Biochemist: What surface does this 80-residue minibinder cover on its target, a PPOX class F420-dependent oxidoreductase from Actinomycetes?

The target sequence is: MSGLPRELRDLIASGPMAHLSTINADGSPQVTVVWIGLDGDDLVSGHMSWLAKLRNIERDPRVVLSFDAPRVPGVFLNEYAALRARAAVQPSDDAWNLLNRLAKVYMSPDAEFPAPKGPGYVVRYSVERIGGVGPWASTSN

The starting binder is: MTKFYFILFKVEGNKLVRVASGYDITDAQKELDLKDEYVLRAVGFDDNGNQALAQVPLSPKESLEDKIAEVVDEIKEEMS

Structure prediction before any mutation:
């Protein structure tokens, strides 16, 4: 029953714009857009190629994920979540299936992930701190 | 070669409600309501299955075709 606040789970399930920050070999940041899903209390992403972000995570598992809530017209401050997490990359025969599940969210319920099936990679994110602006950024001590 | 899939959302309160989606949504221009606000999302895919995502606001008086070009350009910059 512990884990992510319900409001954050709802945001993640809605297919939000999500940015993943990783640490390059020289210590500089890299940021990319990523599709994010839930698996229990963890976050997951799927990838069909071995990318720089995956090499970064393999070398240094510290990451940040940020999510924008939908813009509300007439409101000046948009809500967002900022998560400090540790990430782990695993080769996986289920990466395509994960991406296809997320296509139903990020594209449409009748969409299919438009790439050939095959082996890929799954990244699992264990959330350590929740911040940002919104109901998920409670003032807990 | 990058392909593009589009989703048109209507803004309803603090939520986005999908009103059209597909590889060609230019016909949705006629469905825009002048009293509503919209968000256009594009998803780009390359031949290796890498994806990129971009969103732009869309007012009903704006050309959907022009906004499609705008959001496609954002993805092309991100993927190049």
């Amino acid at each position: 029953m512990s884990g992510l606040p319900r409001e954050l789970r709802d945001l993640i399930a809605s297919g939000p714009m999500a940015h993943l920050s990783t640490i390059n070999a020289d210590g500089s940041p890299q940021v990319t857009v990523v599709w994010i899903g839930l698996d229990g209390d963890d976050l997951v992403s799927g990838h069909m190629s071995w990318l720089a972000k995956l090499r970064n995570i393999e070398r240094d598992p510290r990451v940040v994920l940020s999510f924008d809530a939908p813009r509300v017209p007439g409101v000046f401050l948009n809500e967002y979540a900022a998560l400090r997490a540790r990430a782990a990359v695993q080769p996986s025969d289920d990466a395509w299936n994960l991406l296809n599940r997320l296509a139903k969210v990020y594209m449409s319920p009748d969409a299919e992930f438009p790439a050939p099936k095959g082996p890929g990679y799954v990244v699992r994110y264990s959330v350590e701190r929740i911040g940002g602006v919104g109901p998920w950024a409670s003032t807990s001590n | 070669m990058t392909k593009f899939y589009f989703i048109l959302f209507k803004v309803e309160g603090n939520k986005l409600v999908r009103v059209a989606s597909g590889y060609d949504i230019t016909d949705a221009q006629k469905e825009l309501d002048l009293k509503d606000e919209y968000v256009l999302r594009a998803v780009g895919f390359d031949d290796n299955g890498n994806q990129a995502l971009a969103q732009v606001p869309l007012s009903p008086k704006e050309s959907l075709e022009d906004k499609i070009a705008e959001v496609v350009d954002e993805i092309k910059e991100e993927m190049s």

Structural biologist: The binder lays its beta strands over a largely hydrophobic patch, made mostly of loops, that includes target Met17, Trp35, Pro70, Tyr106, Met107 and Phe113. All structures and binding outcomes here are computed predictions, not measurements. Each step makes a mutation in the best design so far, the incumbent, and is judged against it.

Biochemist: After the binder's Leu16→Phe mutation, does predicted binding go down?

Structural biologist: No, it goes up, and this becomes the incumbent. Position 16, on the second strand, rests against target Pro70 with either side chain. Aromatic rings often stack well on proline, so the gain may come from a better fit to the same partner.

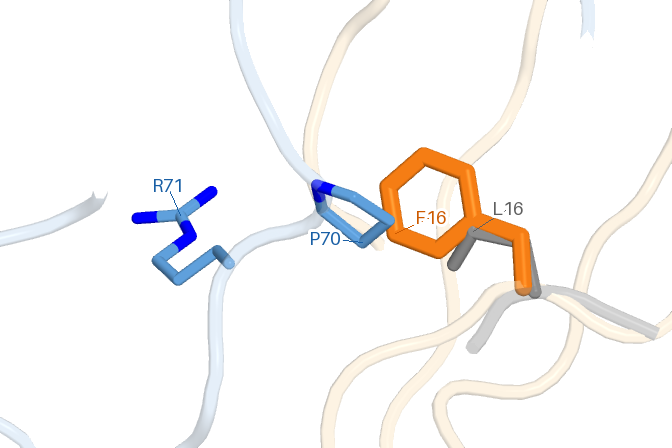
Leu16→Phe beside target Pro70 and Arg71, with the old side chain gray, the new one orange and target residues blue. Only one of the repeated predictions is pictured each time, with dashes for its possible hydrogen bonds; the text counts only contacts that most of the models share.

Biochemist: Is the Tyr5→Val variant a weaker or stronger partner for the target?

Structural biologist: Much weaker, by the prediction, so Tyr5 stays. From the first strand, the tyrosine lies against target Met107 and hydrogen-bonds to Ser108. Valine keeps only the Met107 contact, and probably covers that surface far less well than a ring does.

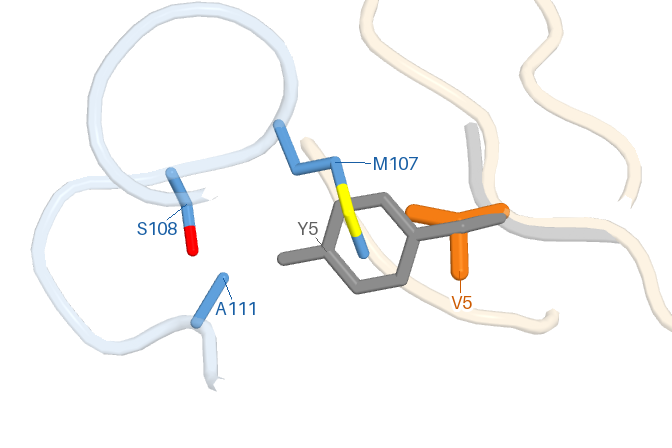
Tyr5→Val with target Met107, Ser108 and Ala111.

Biochemist: Predict the consequence of Arg18→Met for target engagement.

Structural biologist: Weaker engagement is expected, and the incumbent stands. Arg18, on the second strand, hydrogen-bonds to the backbone of target Val105 and Met107 while leaning on Ser108. Methionine still meets Ser108 but cannot donate those bonds, which likely explains the loss.

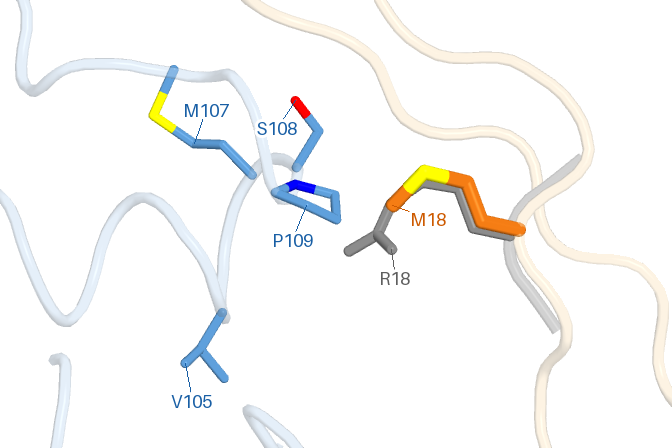
Arg18→Met with target Val105, Met107 and Ser108.

Biochemist: Is predicted binding enhanced by Arg41→Lys?

Structural biologist: No, greatly diminished, so arginine remains. From the third strand, Arg41 hydrogen-bonds to the backbone of target Gly15 and Tyr106. The lysine variant cannot be placed reliably, so its contacts are uncertain. Perhaps its amine, despite having the same charge, cannot bridge those sites as arginine's broad guanidinium group does.

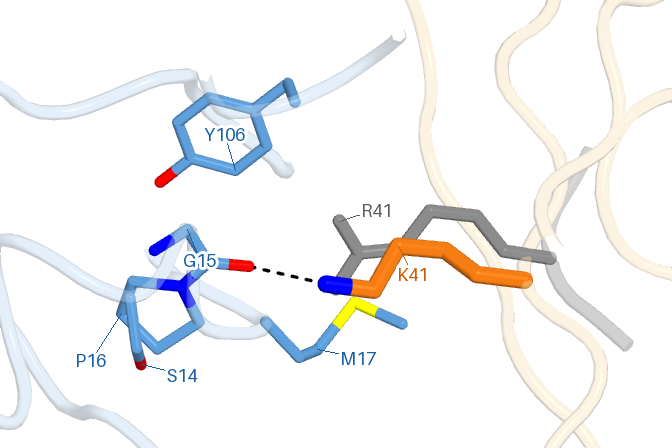
Arg41→Lys with target Gly15, Pro16, Met17 and Tyr106.

Biochemist: Does modelled binding drop after Arg18→Lys?

Structural biologist: Yes, steeply, and the mutation is discarded. Lysine loses the backbone bonds to target Val105 and Met107, and only grazes Met107, Ser108 and Pro109. The binder's Arg41 also loses its bond to target Tyr106. Positive charge alone seems insufficient here, and that additional loss may be why lysine fares worse than methionine.

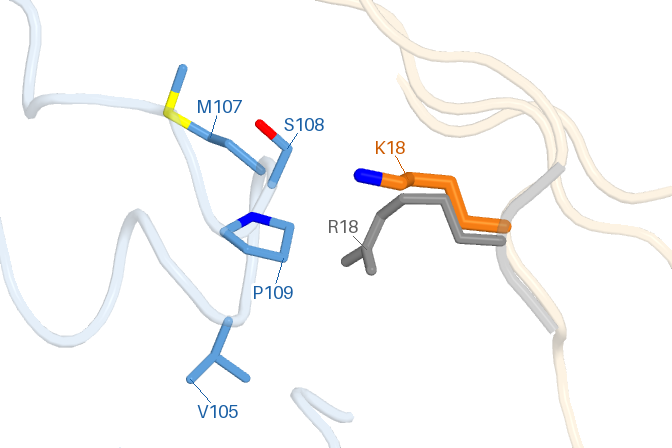
Arg18→Lys with target Val105, Met107, Ser108 and Pro109.

Biochemist: Does Gly49→Gln make a weaker or stronger partner?

Structural biologist: A far weaker one, as computed, so glycine stays. Gly49, on the fourth strand, just brushes target Met48, Phe113 and Ala115, whereas glutamine presses against Met48 and Ala115. Target Ser49 also trades its hydrogen bond with binder Asn50 for one with the backbone of binder Asn48. Added contact need not help: the side chain may crowd this spot or disturb a backbone shape that suits glycine.

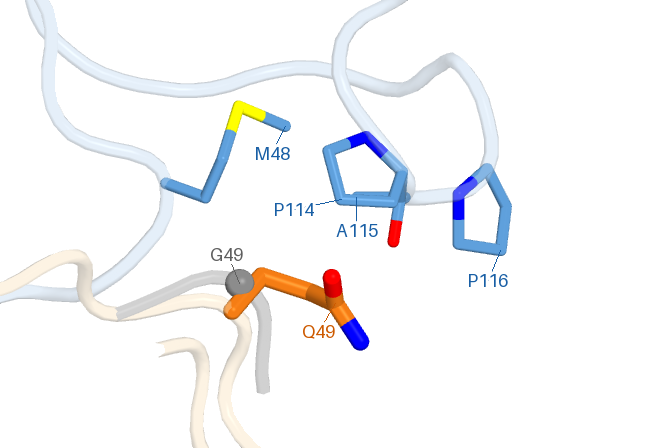
Gly49→Gln with target Met48, Pro114, Ala115 and Pro116.

Biochemist: What should Leu53→Met do to target engagement?

Structural biologist: It is predicted to strengthen it, and Met53 joins Phe16 in the incumbent. Leucine on the fourth strand sits against target Met17, Val33 and Tyr106. Methionine keeps those neighbors and also reaches Trp35, so its longer, flexible chain plausibly fills this hydrophobic site better.

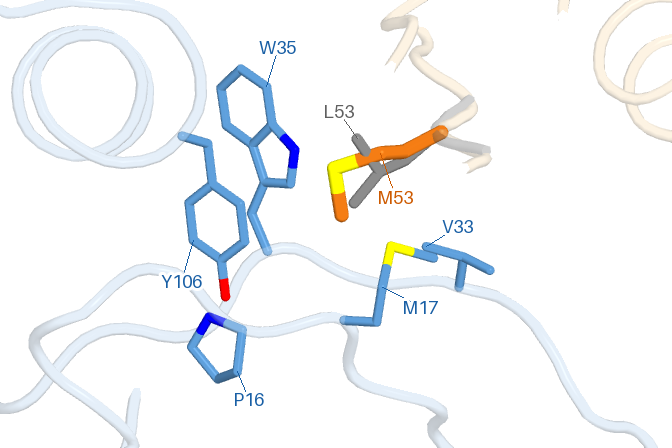
Leu53→Met with target Met17, Val33, Trp35 and Tyr106.

Biochemist: Does Lys61→Glu enhance computed binding?

Structural biologist: No, it is essentially unaltered, and Lys61 stays. Neither residue makes lasting contact with the target from this binder loop, which is probably why reversing the charge matters so little.

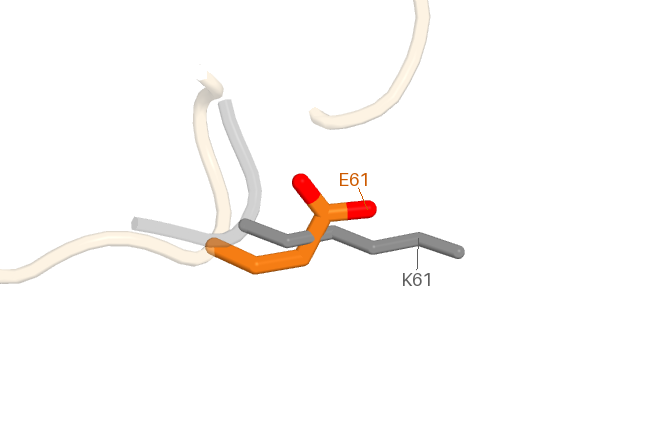
Lys61→Glu, with no target residue near enough to be drawn.

Biochemist: After Arg41→Thr, does predicted binding go down?

Structural biologist: Yes, a long way, so the incumbent holds. The backbone bonds to target Gly15 and Tyr106 disappear, and no stable contact replaces them. Threonine can hydrogen-bond, but it is presumably too short to reach.

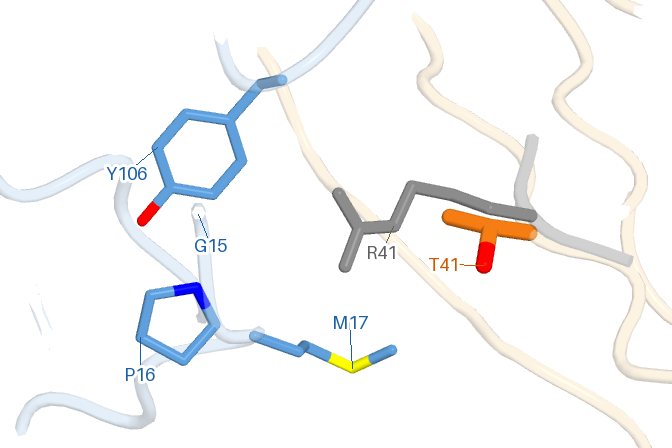
Arg41→Thr with target Gly15, Pro16, Met17 and Tyr106.

Biochemist: Is the Arg41→Leu variant a weaker or stronger partner?

Structural biologist: Much weaker in the prediction, and it is set aside. Leucine's side chain cannot bond to target Gly15 or Tyr106 and finds no consistent contact instead. Binder Arg18 also stops resting on target Ser108. Hydrophobic bulk appears to be no substitute for hydrogen-bond donors here.

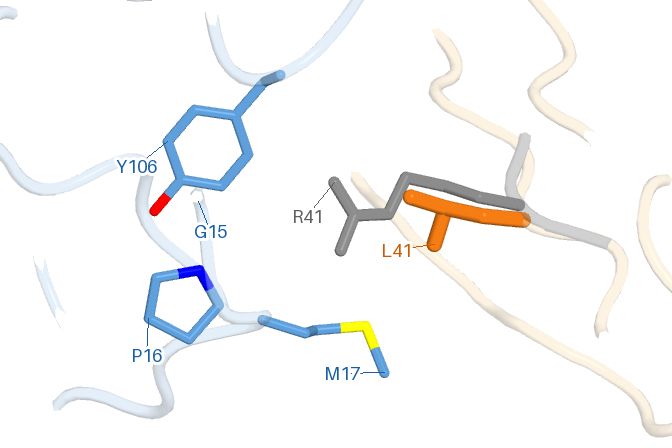
Arg41→Leu with target Gly15, Pro16, Met17 and Tyr106.

Biochemist: Predict how Gln51→Phe affects target engagement.

Structural biologist: Stronger engagement is expected, so the incumbent now carries Phe16, Met53 and Phe51. Glutamine on the fourth strand lies against target Trp35, and phenylalanine meets both Trp35 and Phe113. The benefit may lie in replacing a polar amide with a nonpolar group beside these aromatic residues.

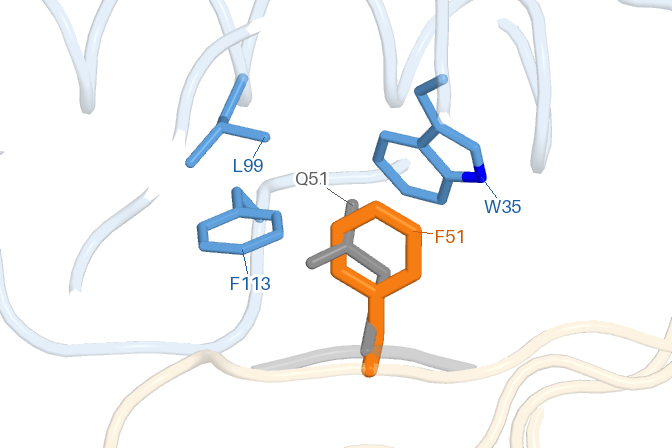
Gln51→Phe with target Trp35, Leu99 and Phe113.

Biochemist: On this new incumbent, is binding enhanced by Arg41→Thr?

Structural biologist: No, predicted binding is again greatly diminished, and Arg41 is kept. Threonine gives up the bonds to target Gly15 and Tyr106 without settling against anything else. The improvement at binder position 51 apparently cannot compensate.

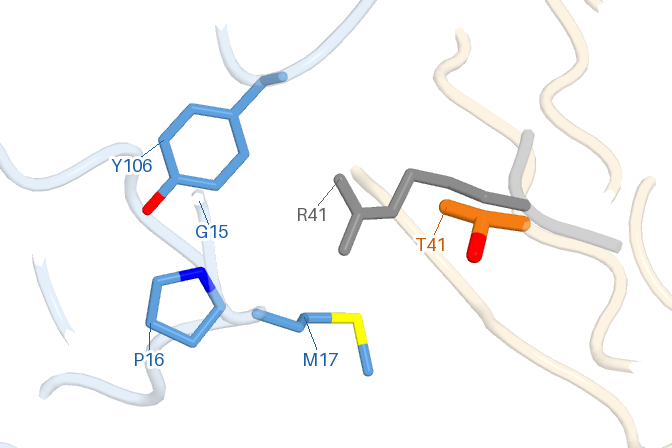
Arg41→Thr with target Gly15, Pro16, Met17 and Tyr106.

Biochemist: Does modelled binding fall with Lys15→Arg?

Structural biologist: No, it stays level, and Lys15 remains. Both side chains only skim target Pro70 from the second strand, so the swap seems to offer nothing new.

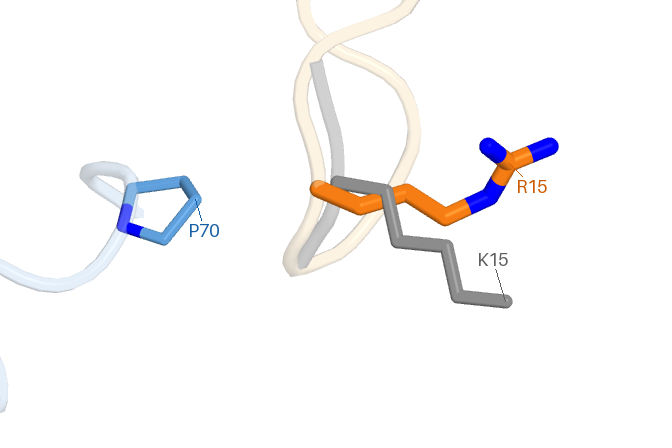
Lys15→Arg with target Pro70.

Biochemist: Is Phe51→Leu a step toward a weaker or stronger partner?

Structural biologist: Neither, by the prediction, so Phe51 stays. Leucine keeps the contact with target Trp35 and loses Phe113. That suggests the earlier gain owes more to a hydrophobic group against Trp35 than to aromaticity or to reaching Phe113.

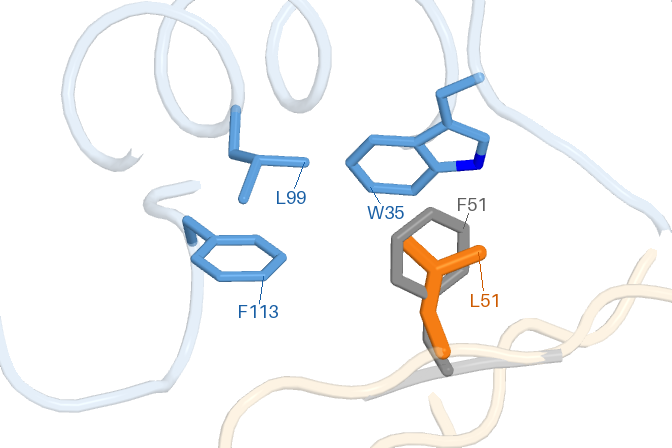
Phe51→Leu with target Trp35, Leu99 and Phe113.

Biochemist: What consequence do you expect from Tyr5→Phe?

Structural biologist: No real change in predicted engagement, and the incumbent keeps tyrosine. Phenylalanine still lies against target Met107 but lacks the hydroxyl that bonds to Ser108. Valine loses that same bond and fares far worse, so the large ring is probably what counts.

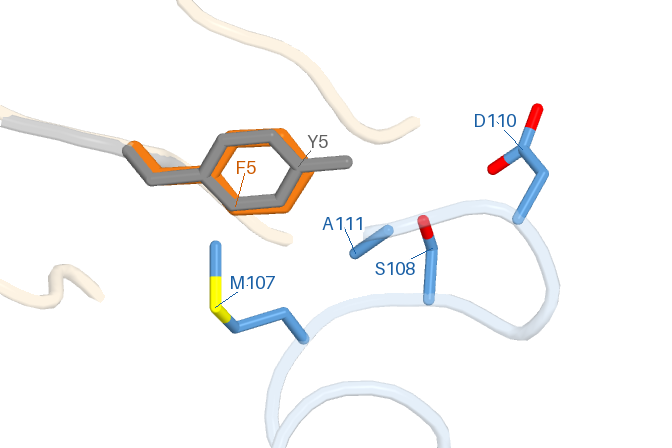
Tyr5→Phe with target Met107, Ser108, Asp110 and Ala111.

Biochemist: Is computed binding enhanced by Phe45→Asp?

Structural biologist: No, severely diminished, so Phe45 is retained. Its ring, on the third strand, nestles among target Trp35, Met107, Phe113 and Pro114. Aspartate keeps only Pro114, and a new contact between binder Val43 and target Met107 does not make up the difference. The likely costs are lost hydrophobic packing and a charge placed in nonpolar surroundings.

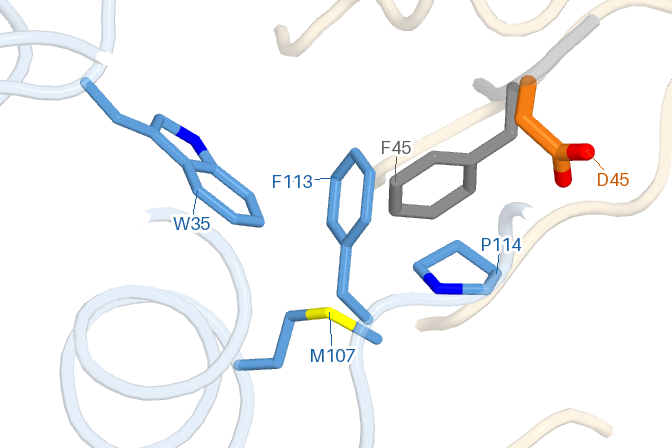
Phe45→Asp with target Trp35, Met107, Phe113 and Pro114.

Biochemist: After Glu37→Lys, does predicted binding go down?

Structural biologist: No, it holds about level, and Glu37 stays. The glutamate, on the third strand, only grazes target Pro73, and lysine has no persistent contact. There seems to be little here to lose.

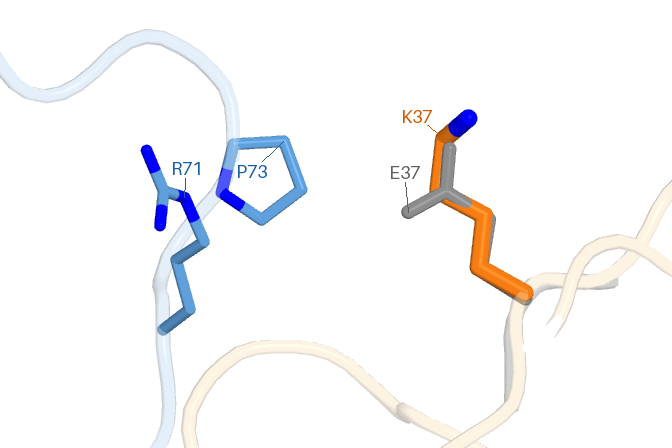
Glu37→Lys with target Arg71 and Pro73.

Biochemist: Is the Asn48→Ser variant a weaker or stronger partner?

Structural biologist: Apparently neither, as modelled, so Asn48 remains. Either residue in this binder loop makes only glancing contact with target Met48 and Ser49, which fits a position tolerant of a small polar swap.

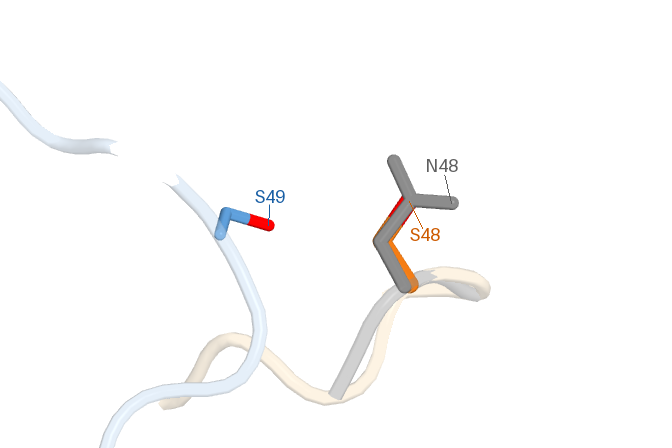
Asn48→Ser with target Ser49.

Biochemist: Predict the consequence of Lys3→Gln for target engagement.

Structural biologist: Essentially no change is expected, and Lys3 stays. Lysine on the first strand rests against target Pro114, while glutamine hardly reaches it. That contact probably contributes little.

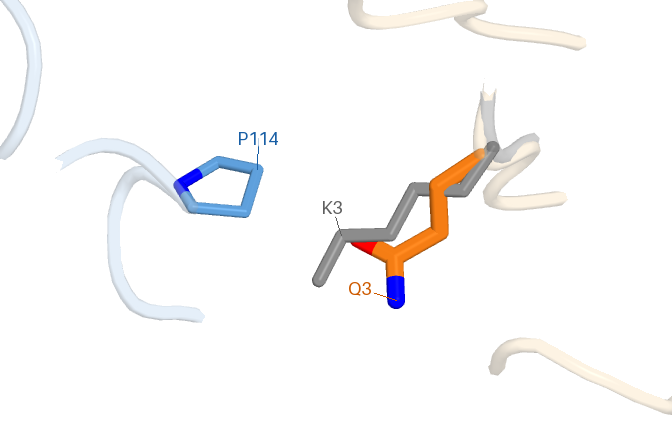
Lys3→Gln with target Pro114.

Biochemist: Which design comes out best overall?

Structural biologist: The incumbent with Leu16→Phe + Leu53→Met + Gln51→Phe. It is predicted to bind far better than the starting design, and its interface is modelled with confidence.

Its sequence is: MTKFYFILFKVEGNKFVRVASGYDITDAQKELDLKDEYVLRAVGFDDNGNFAMAQVPLSPKESLEDKIAEVVDEIKEEMS

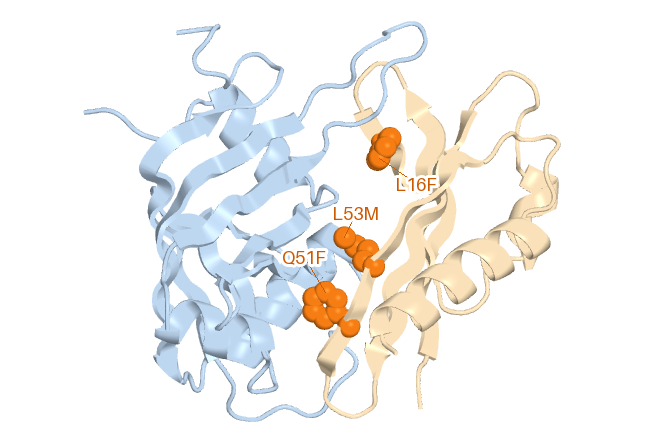
The whole final complex, with the target pale blue, the binder pale orange and the side chains changed by Leu16→Phe + Leu53→Met + Gln51→Phe as orange spheres.

Biochemist: So what does this target want from a binder?

Structural biologist: The predictions favor a sheet bearing large hydrophobic side chains. Binder Phe45 sits among target Trp35, Met107, Phe113 and Pro114, and binder Met53 spans target Met17, Val33, Trp35 and Tyr106. Position 51 takes phenylalanine or leucine against target Trp35, position 5 takes tyrosine or phenylalanine against target Met107, and position 16 prefers phenylalanine to leucine against target Pro70.

They also favor arginines that hydrogen-bond to the target's backbone, with binder Arg18 reaching Val105 and Met107 and binder Arg41 reaching Gly15 and Tyr106. They argue against replacing either, even with lysine, and against shrinking position 5 to valine, putting aspartate at 45 or swapping Gly49 for a residue as large as glutamine. The mutations tried at binder positions 3, 15, 37, 48 and 61, on the fringe of the interface or beyond it, leave predicted binding about the same.